Interviewer: Which surface does the nanobody cover on this target, a bacterial DUF4325 domain-containing protein?

The target sequence is: MRIELKKFGNNLSSRPAGKEAYLSARAYILPKDKNEKVEIDFTGVDVLTPSWADEFLTPIKKEFGDNLVLLPSNNVTIKSTLEFLEEIK

The starting nanobody is: EVQLVESGGGLVQAGGSLRLFCAASGFTSPIVVMAWLRQAPGKRREWVAMITIDGIALYADSVKDRFTISRDNAKNTVSLQMNSLKPEDTAIYFCAALSADRIPNGRTGWHWGQGTQVTVSS

Designer: A mostly helical one. The binder's L37, W47, W110 and W112 gather around the target's F84. W47 also meets target T49, P50 and S51, while the binder's M50 rests on P50 and its L58 on V47, T49 and T77. Binder D61 touches target S14 and hydrogen-bonds to the backbone of R15, and CDR3 lies along target S80, E83 and E87. Numbering is sequential along each chain, with no antibody scheme. All structures and outcomes here are a model's predictions, plausible but unconfirmed by experiment.

Interviewer: With the starting design as the incumbent, what does the binder mutation G109R do?

Designer: Predicted binding is essentially unchanged, so the incumbent stays. This CDR3 glycine only grazes the target's E83, and the arginine finds no lasting partner. Next door, binder T108 loses its hydrogen bond to target E87.

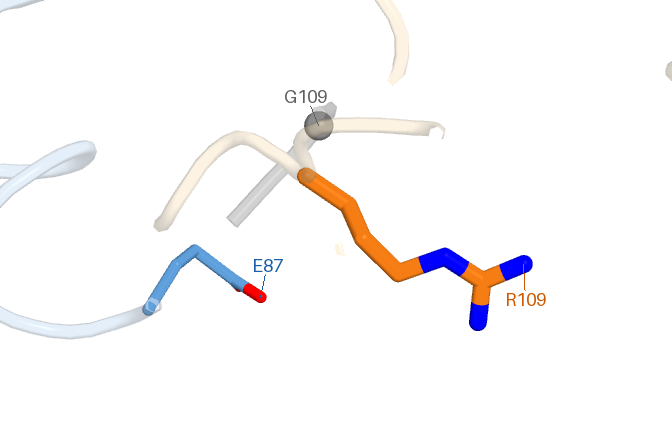
G109R is shown near target E87, with the old side chain in gray, the new one in orange and target residues in blue. Here and below, any dashes link polar atoms that lie close in one sampled model; the description keeps to bonds found in a majority of the models.

Interviewer: How does L58N+L98S fare?

Designer: It ranks far worse. In the incumbent, L58 in CDR2 covers target V47, T49 and T77, and L98 in CDR3 rests on target S80. The candidate cannot be placed reliably, so its contacts are unknown. Two polar replacements probably remove useful nonpolar surface, though their effects cannot be separated.

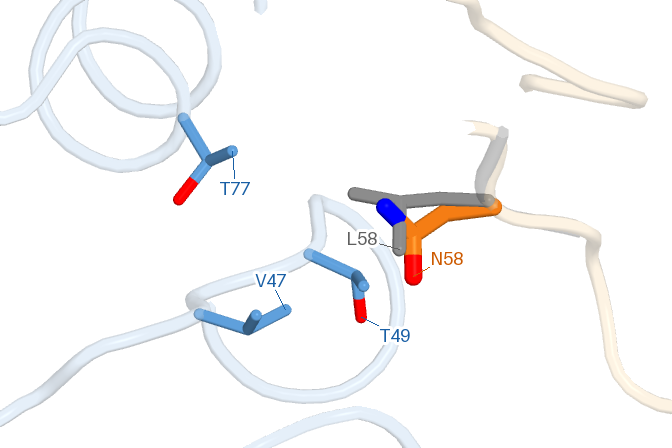
L58N is overlaid on the earlier design's pose, beside target V47, T49 and T77.

Interviewer: And V33Q+T108K?

Designer: Predicted binding is reduced. V33 in CDR1 lightly brushes target V76 and S80, while T108 in CDR3 lies against target E83 and E87. Lysine might seem suited to those acids, but no dependable complex emerges, and either mutation could be responsible.

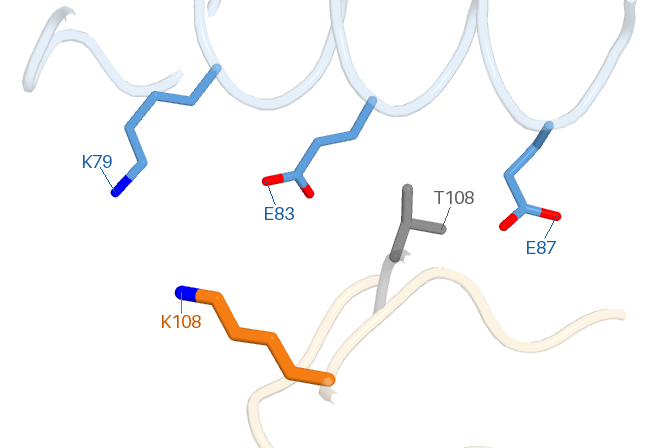
T108K is overlaid on the earlier design's pose, with target K79, E83 and E87.

Interviewer: What about V33F+W110P?

Designer: That candidate ranks far worse, and its placement is uncertain. W110 in CDR3 normally spans target E83, F84 and E87. Proline removes that broad ring and constrains the backbone, while phenylalanine may crowd position 33. Both could contribute.

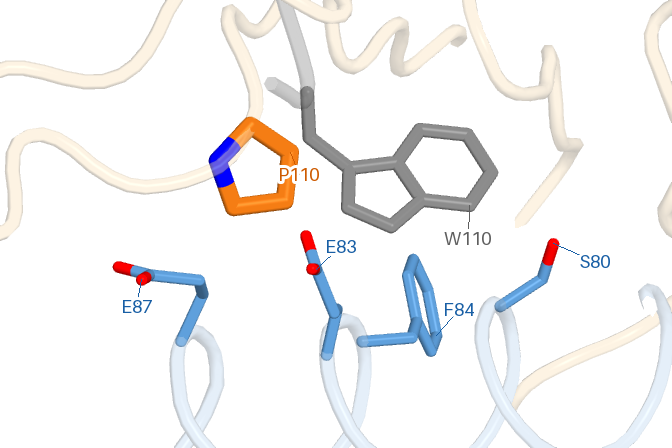
W110P is shown with target S80, E83, F84 and E87.

Interviewer: What happens with L58K?

Designer: Predicted binding is sharply reduced, with no trustworthy arrangement of the two proteins. Leucine suits the methyl groups of target V47, T49 and T77. Lysine likely brings a charge that is costly to shield from water there.

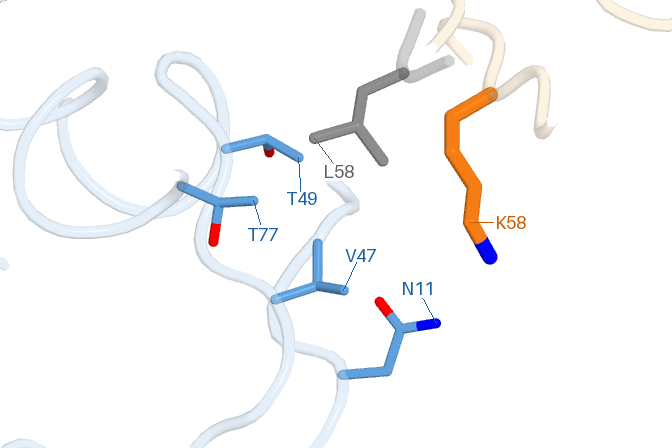
L58K is shown with target N11, V47, T49 and T77.

Interviewer: How does T108H compare?

Designer: It ranks about level with the incumbent. Histidine still leans on target E87 but gives up threonine's hydrogen bond to it and the contact with E83. Those interactions appear dispensable.

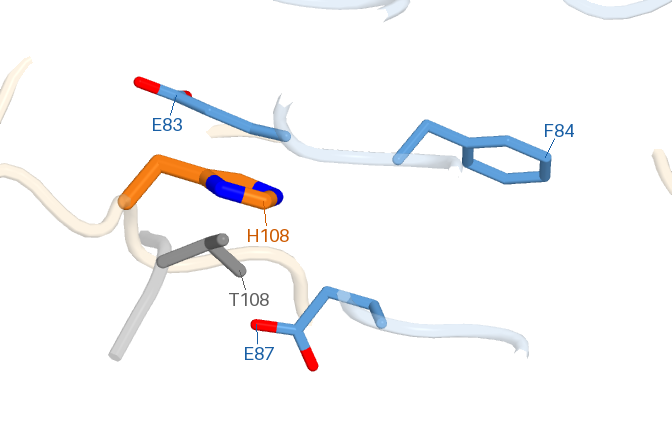
T108H appears beside target E83, F84 and E87.

Interviewer: What comes of L58V+T108R?

Designer: It ranks worse. Valine is nonpolar but shorter than leucine, so it may reach target V47, T49 and T77 less well. Arginine meanwhile replaces the threonine beside target E83 and E87. Without a reliable structure, neither can be singled out.

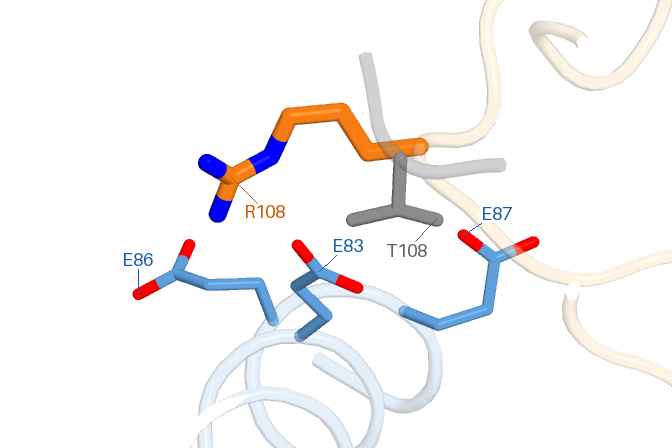
T108R is shown with target E83, E86 and E87.

Interviewer: And V33K+R107G?

Designer: Predicted binding is greatly reduced, and the model cannot settle on a complex. The old contacts explain little, since V33 only skims target V76 and S80, as R107 in CDR3 does target E87. A charge at 33 or a looser loop at 107 might be the cause.

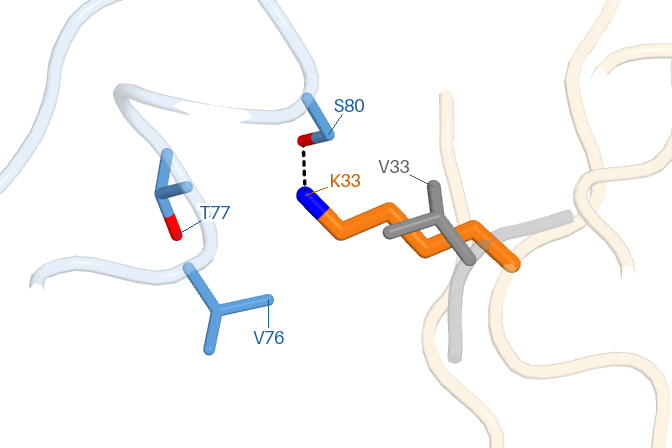
V33K appears with target V76, T77 and S80.

Interviewer: Where does P104R+T108L land?

Designer: It ranks about the same. Position 104 in CDR3 has no stable target contact before or after. Leucine at 108 only brushes target E83 and E87, without the hydrogen bond, and binder W112 comes off E87. Perhaps in compensation, binder I103 meets target K79, and the backbone of binder G109 hydrogen-bonds to E83.

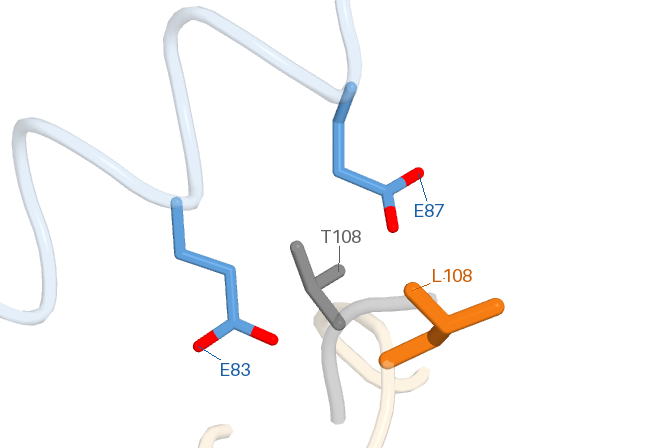
T108L is shown beside target E83 and E87.

Interviewer: What does T108S do?

Designer: It leaves predicted binding roughly unchanged. Serine stays against target E87 but, despite keeping a hydroxyl, retains neither the hydrogen bond nor the E83 contact. The position seems tolerant.

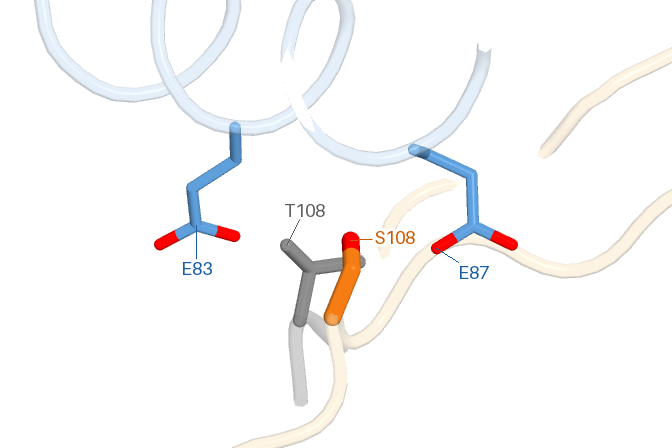
T108S is shown beside target E83 and E87.

Interviewer: And R107T?

Designer: The ranking hardly moves. Arginine has only a glancing contact with target E87, and threonine has no persistent one, so there is apparently little to lose.

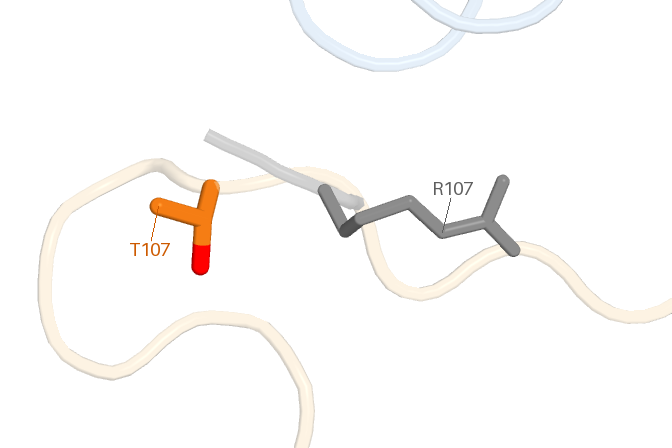
R107T is shown with the old binder overlaid on the new pose and no target residue near enough to draw.

Interviewer: How about L58Q+T108R?

Designer: This candidate ranks far worse and has no credible placement. With the same arginine at 108, valine at 58 does less harm, which suggests that the target's V47, T49 and T77 prefer a nonpolar partner.

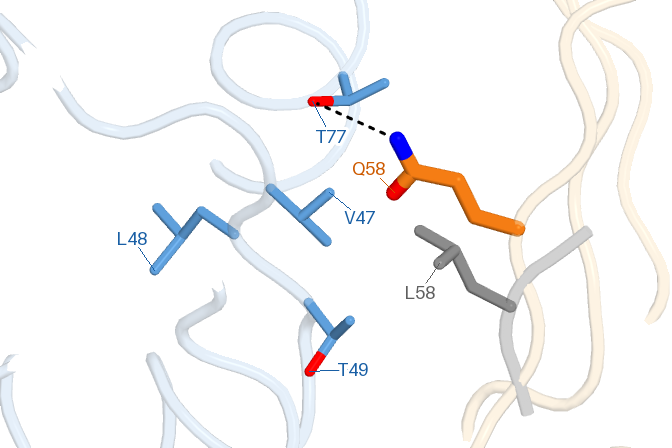
L58Q appears with target V47, L48, T49 and T77.

Interviewer: What does L58Q do alone?

Designer: Predicted binding is again greatly reduced, so the loss does not require T108R. The new contacts are uncertain, but glutamine, like lysine, presumably puts a polar end where leucine offers hydrocarbon.

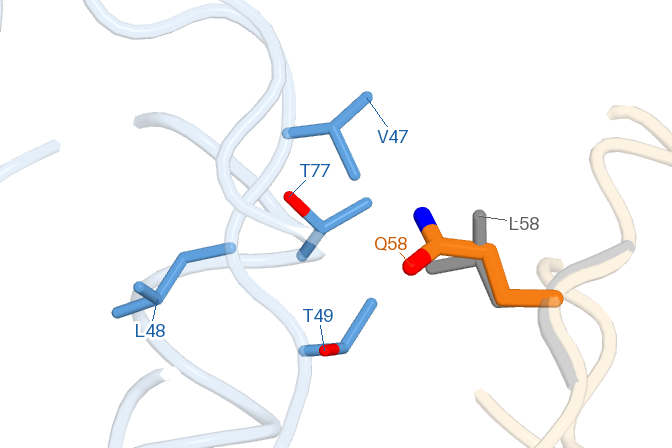
L58Q is overlaid on the earlier design's pose, with target V47, L48, T49 and T77.

Interviewer: And V33Q alone?

Designer: It ranks far worse, with no dependable complex. Valine's faint contact with target V76 and S80 does not explain so large a drop. Since candidates carrying phenylalanine or lysine here also suffer, a compact nonpolar residue may help shape the binding face.

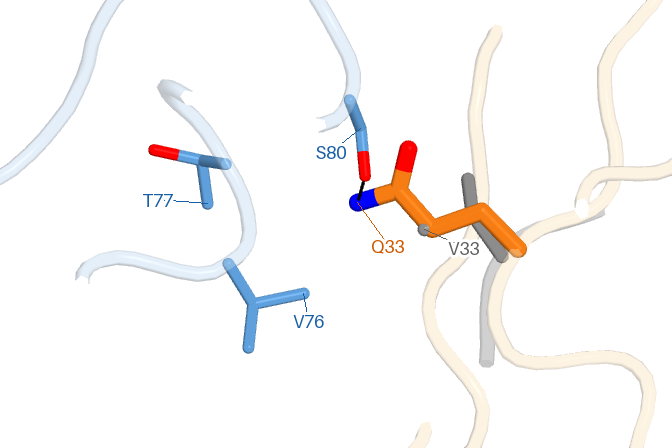
V33Q is shown with target V76, T77 and S80.

Interviewer: What happens with L98F?

Designer: Predicted binding is greatly improved, and this candidate becomes the incumbent. Leucine contacts only target S80, whereas phenylalanine spreads across K79, S80 and E83. The backbone of binder G109 also gains a hydrogen bond to E83, although binder L58 loses touch with target T77. The flat ring probably fits this helix more fully, since even lysine and glutamate offer nonpolar stems.

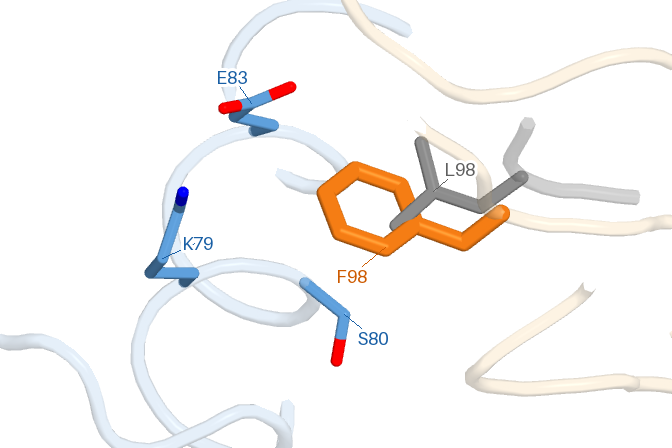
L98F is shown with target K79, S80 and E83.

Interviewer: On that background, how does I56L+G109R fare?

Designer: It ranks better, and both mutations join L98F in the incumbent. Position 56 in CDR2 goes from no lasting contact to a light touch on target V47 and T77. R109 keeps the backbone hydrogen bond to target E83 and adds packing and a salt bridge with it, though it sits near the like charge of target K79. Binder V33 loses its contact with target S80. The salt bridge is a tempting explanation, but G109R alone is neutral in the starting design, and neither mutation is isolated here.

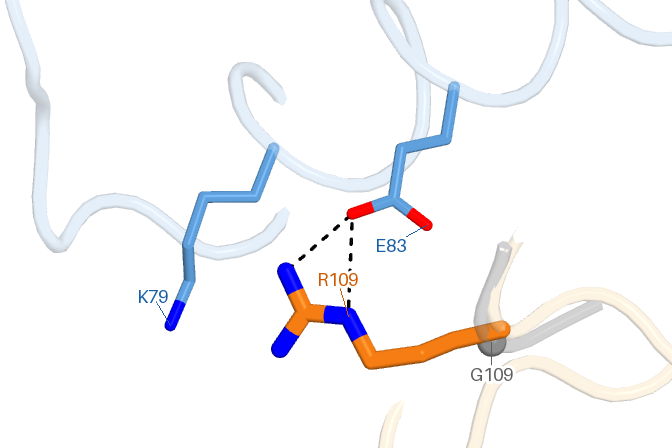
G109R appears with target K79 and E83.

Interviewer: What does T108L do in this incumbent?

Designer: Predicted binding is about unchanged, so threonine stays. Leucine trades the contacts with target E83 and E87 for one with K79. Binder R109 loses its salt bridge and backbone hydrogen bond to E83 but also escapes the charge of K79, so gains and losses may cancel.

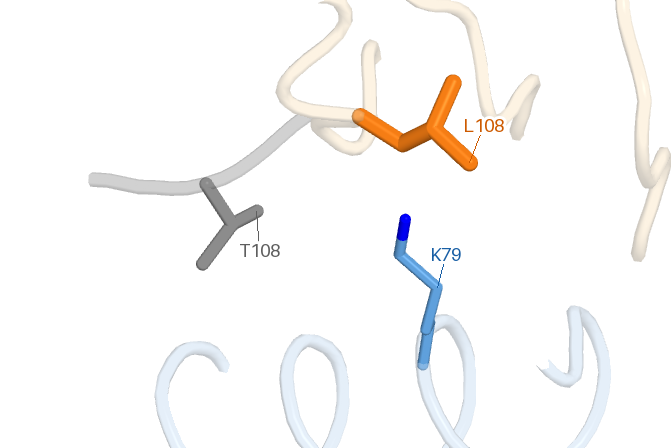
T108L is shown near target K79, with the old binder overlaid on the new pose.

Interviewer: And T52W+R109Y?

Designer: That pair ranks far worse and cannot be positioned with confidence. T52 in CDR2 just reaches target V76 and T77, where tryptophan may be too bulky. Tyrosine at 109 cannot form arginine's salt bridge with target E83. Either could matter.

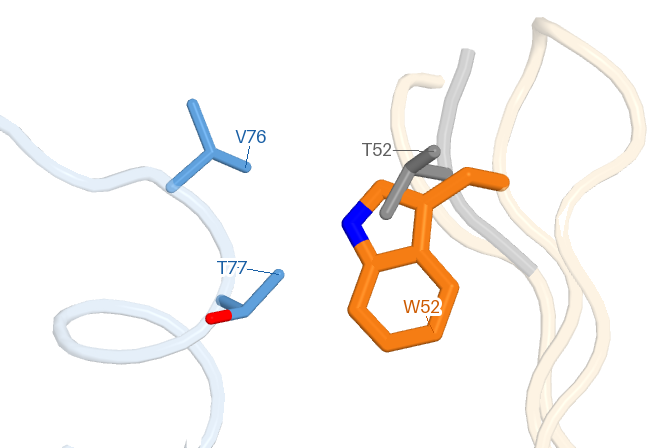
T52W is shown with target V76 and T77.

Interviewer: Which design is best overall?

Designer: The one carrying I56L+L98F+G109R, which ranks far better than the start and has a confidently predicted interface.

Its sequence is: EVQLVESGGGLVQAGGSLRLFCAASGFTSPIVVMAWLRQAPGKRREWVAMITIDGLALYADSVKDRFTISRDNAKNTVSLQMNSLKPEDTAIYFCAAFSADRIPNGRTRWHWGQGTQVTVSS

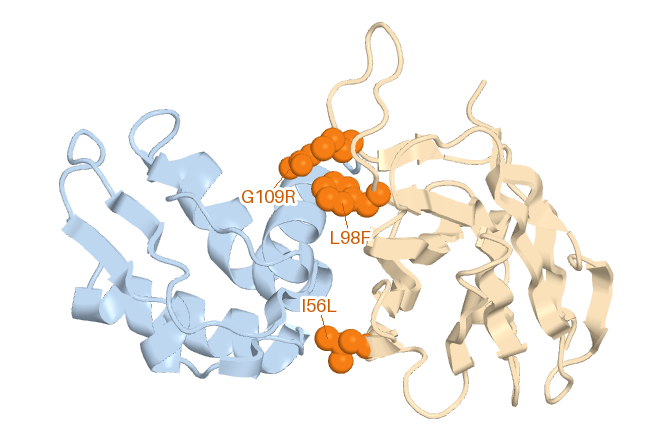
The whole final complex is shown with the target in pale blue, the binder in pale orange and the side chains changed by I56L+L98F+G109R as orange spheres.

Interviewer: What does this target want from a binder?

Designer: The predictions favor a broad nonpolar and aromatic face. The binder's L37, W47, W110 and W112 surround target F84, its W47 and M50 cover target P50, and its D61 bonds to the backbone of target R15, though none of these is mutated alone. The clearest preferences are phenylalanine at binder position 98, against target K79, S80 and E83, and leucine at 58, against target V47 and T49. Valine at 33 is worth keeping despite its slight contact. With F98 present, leucine at 56 and arginine at 109 are favored as a pair.

Binder position 108 accepts threonine, serine, histidine or leucine, and 107 accepts threonine in the starting design. The predictions argue against polar or charged residues at 58 and glutamine at 33. More tentatively, because they appear only in pairs, they disfavor lysine or phenylalanine at 33, serine at 98, proline at 110, and tryptophan at 52 with tyrosine at 109.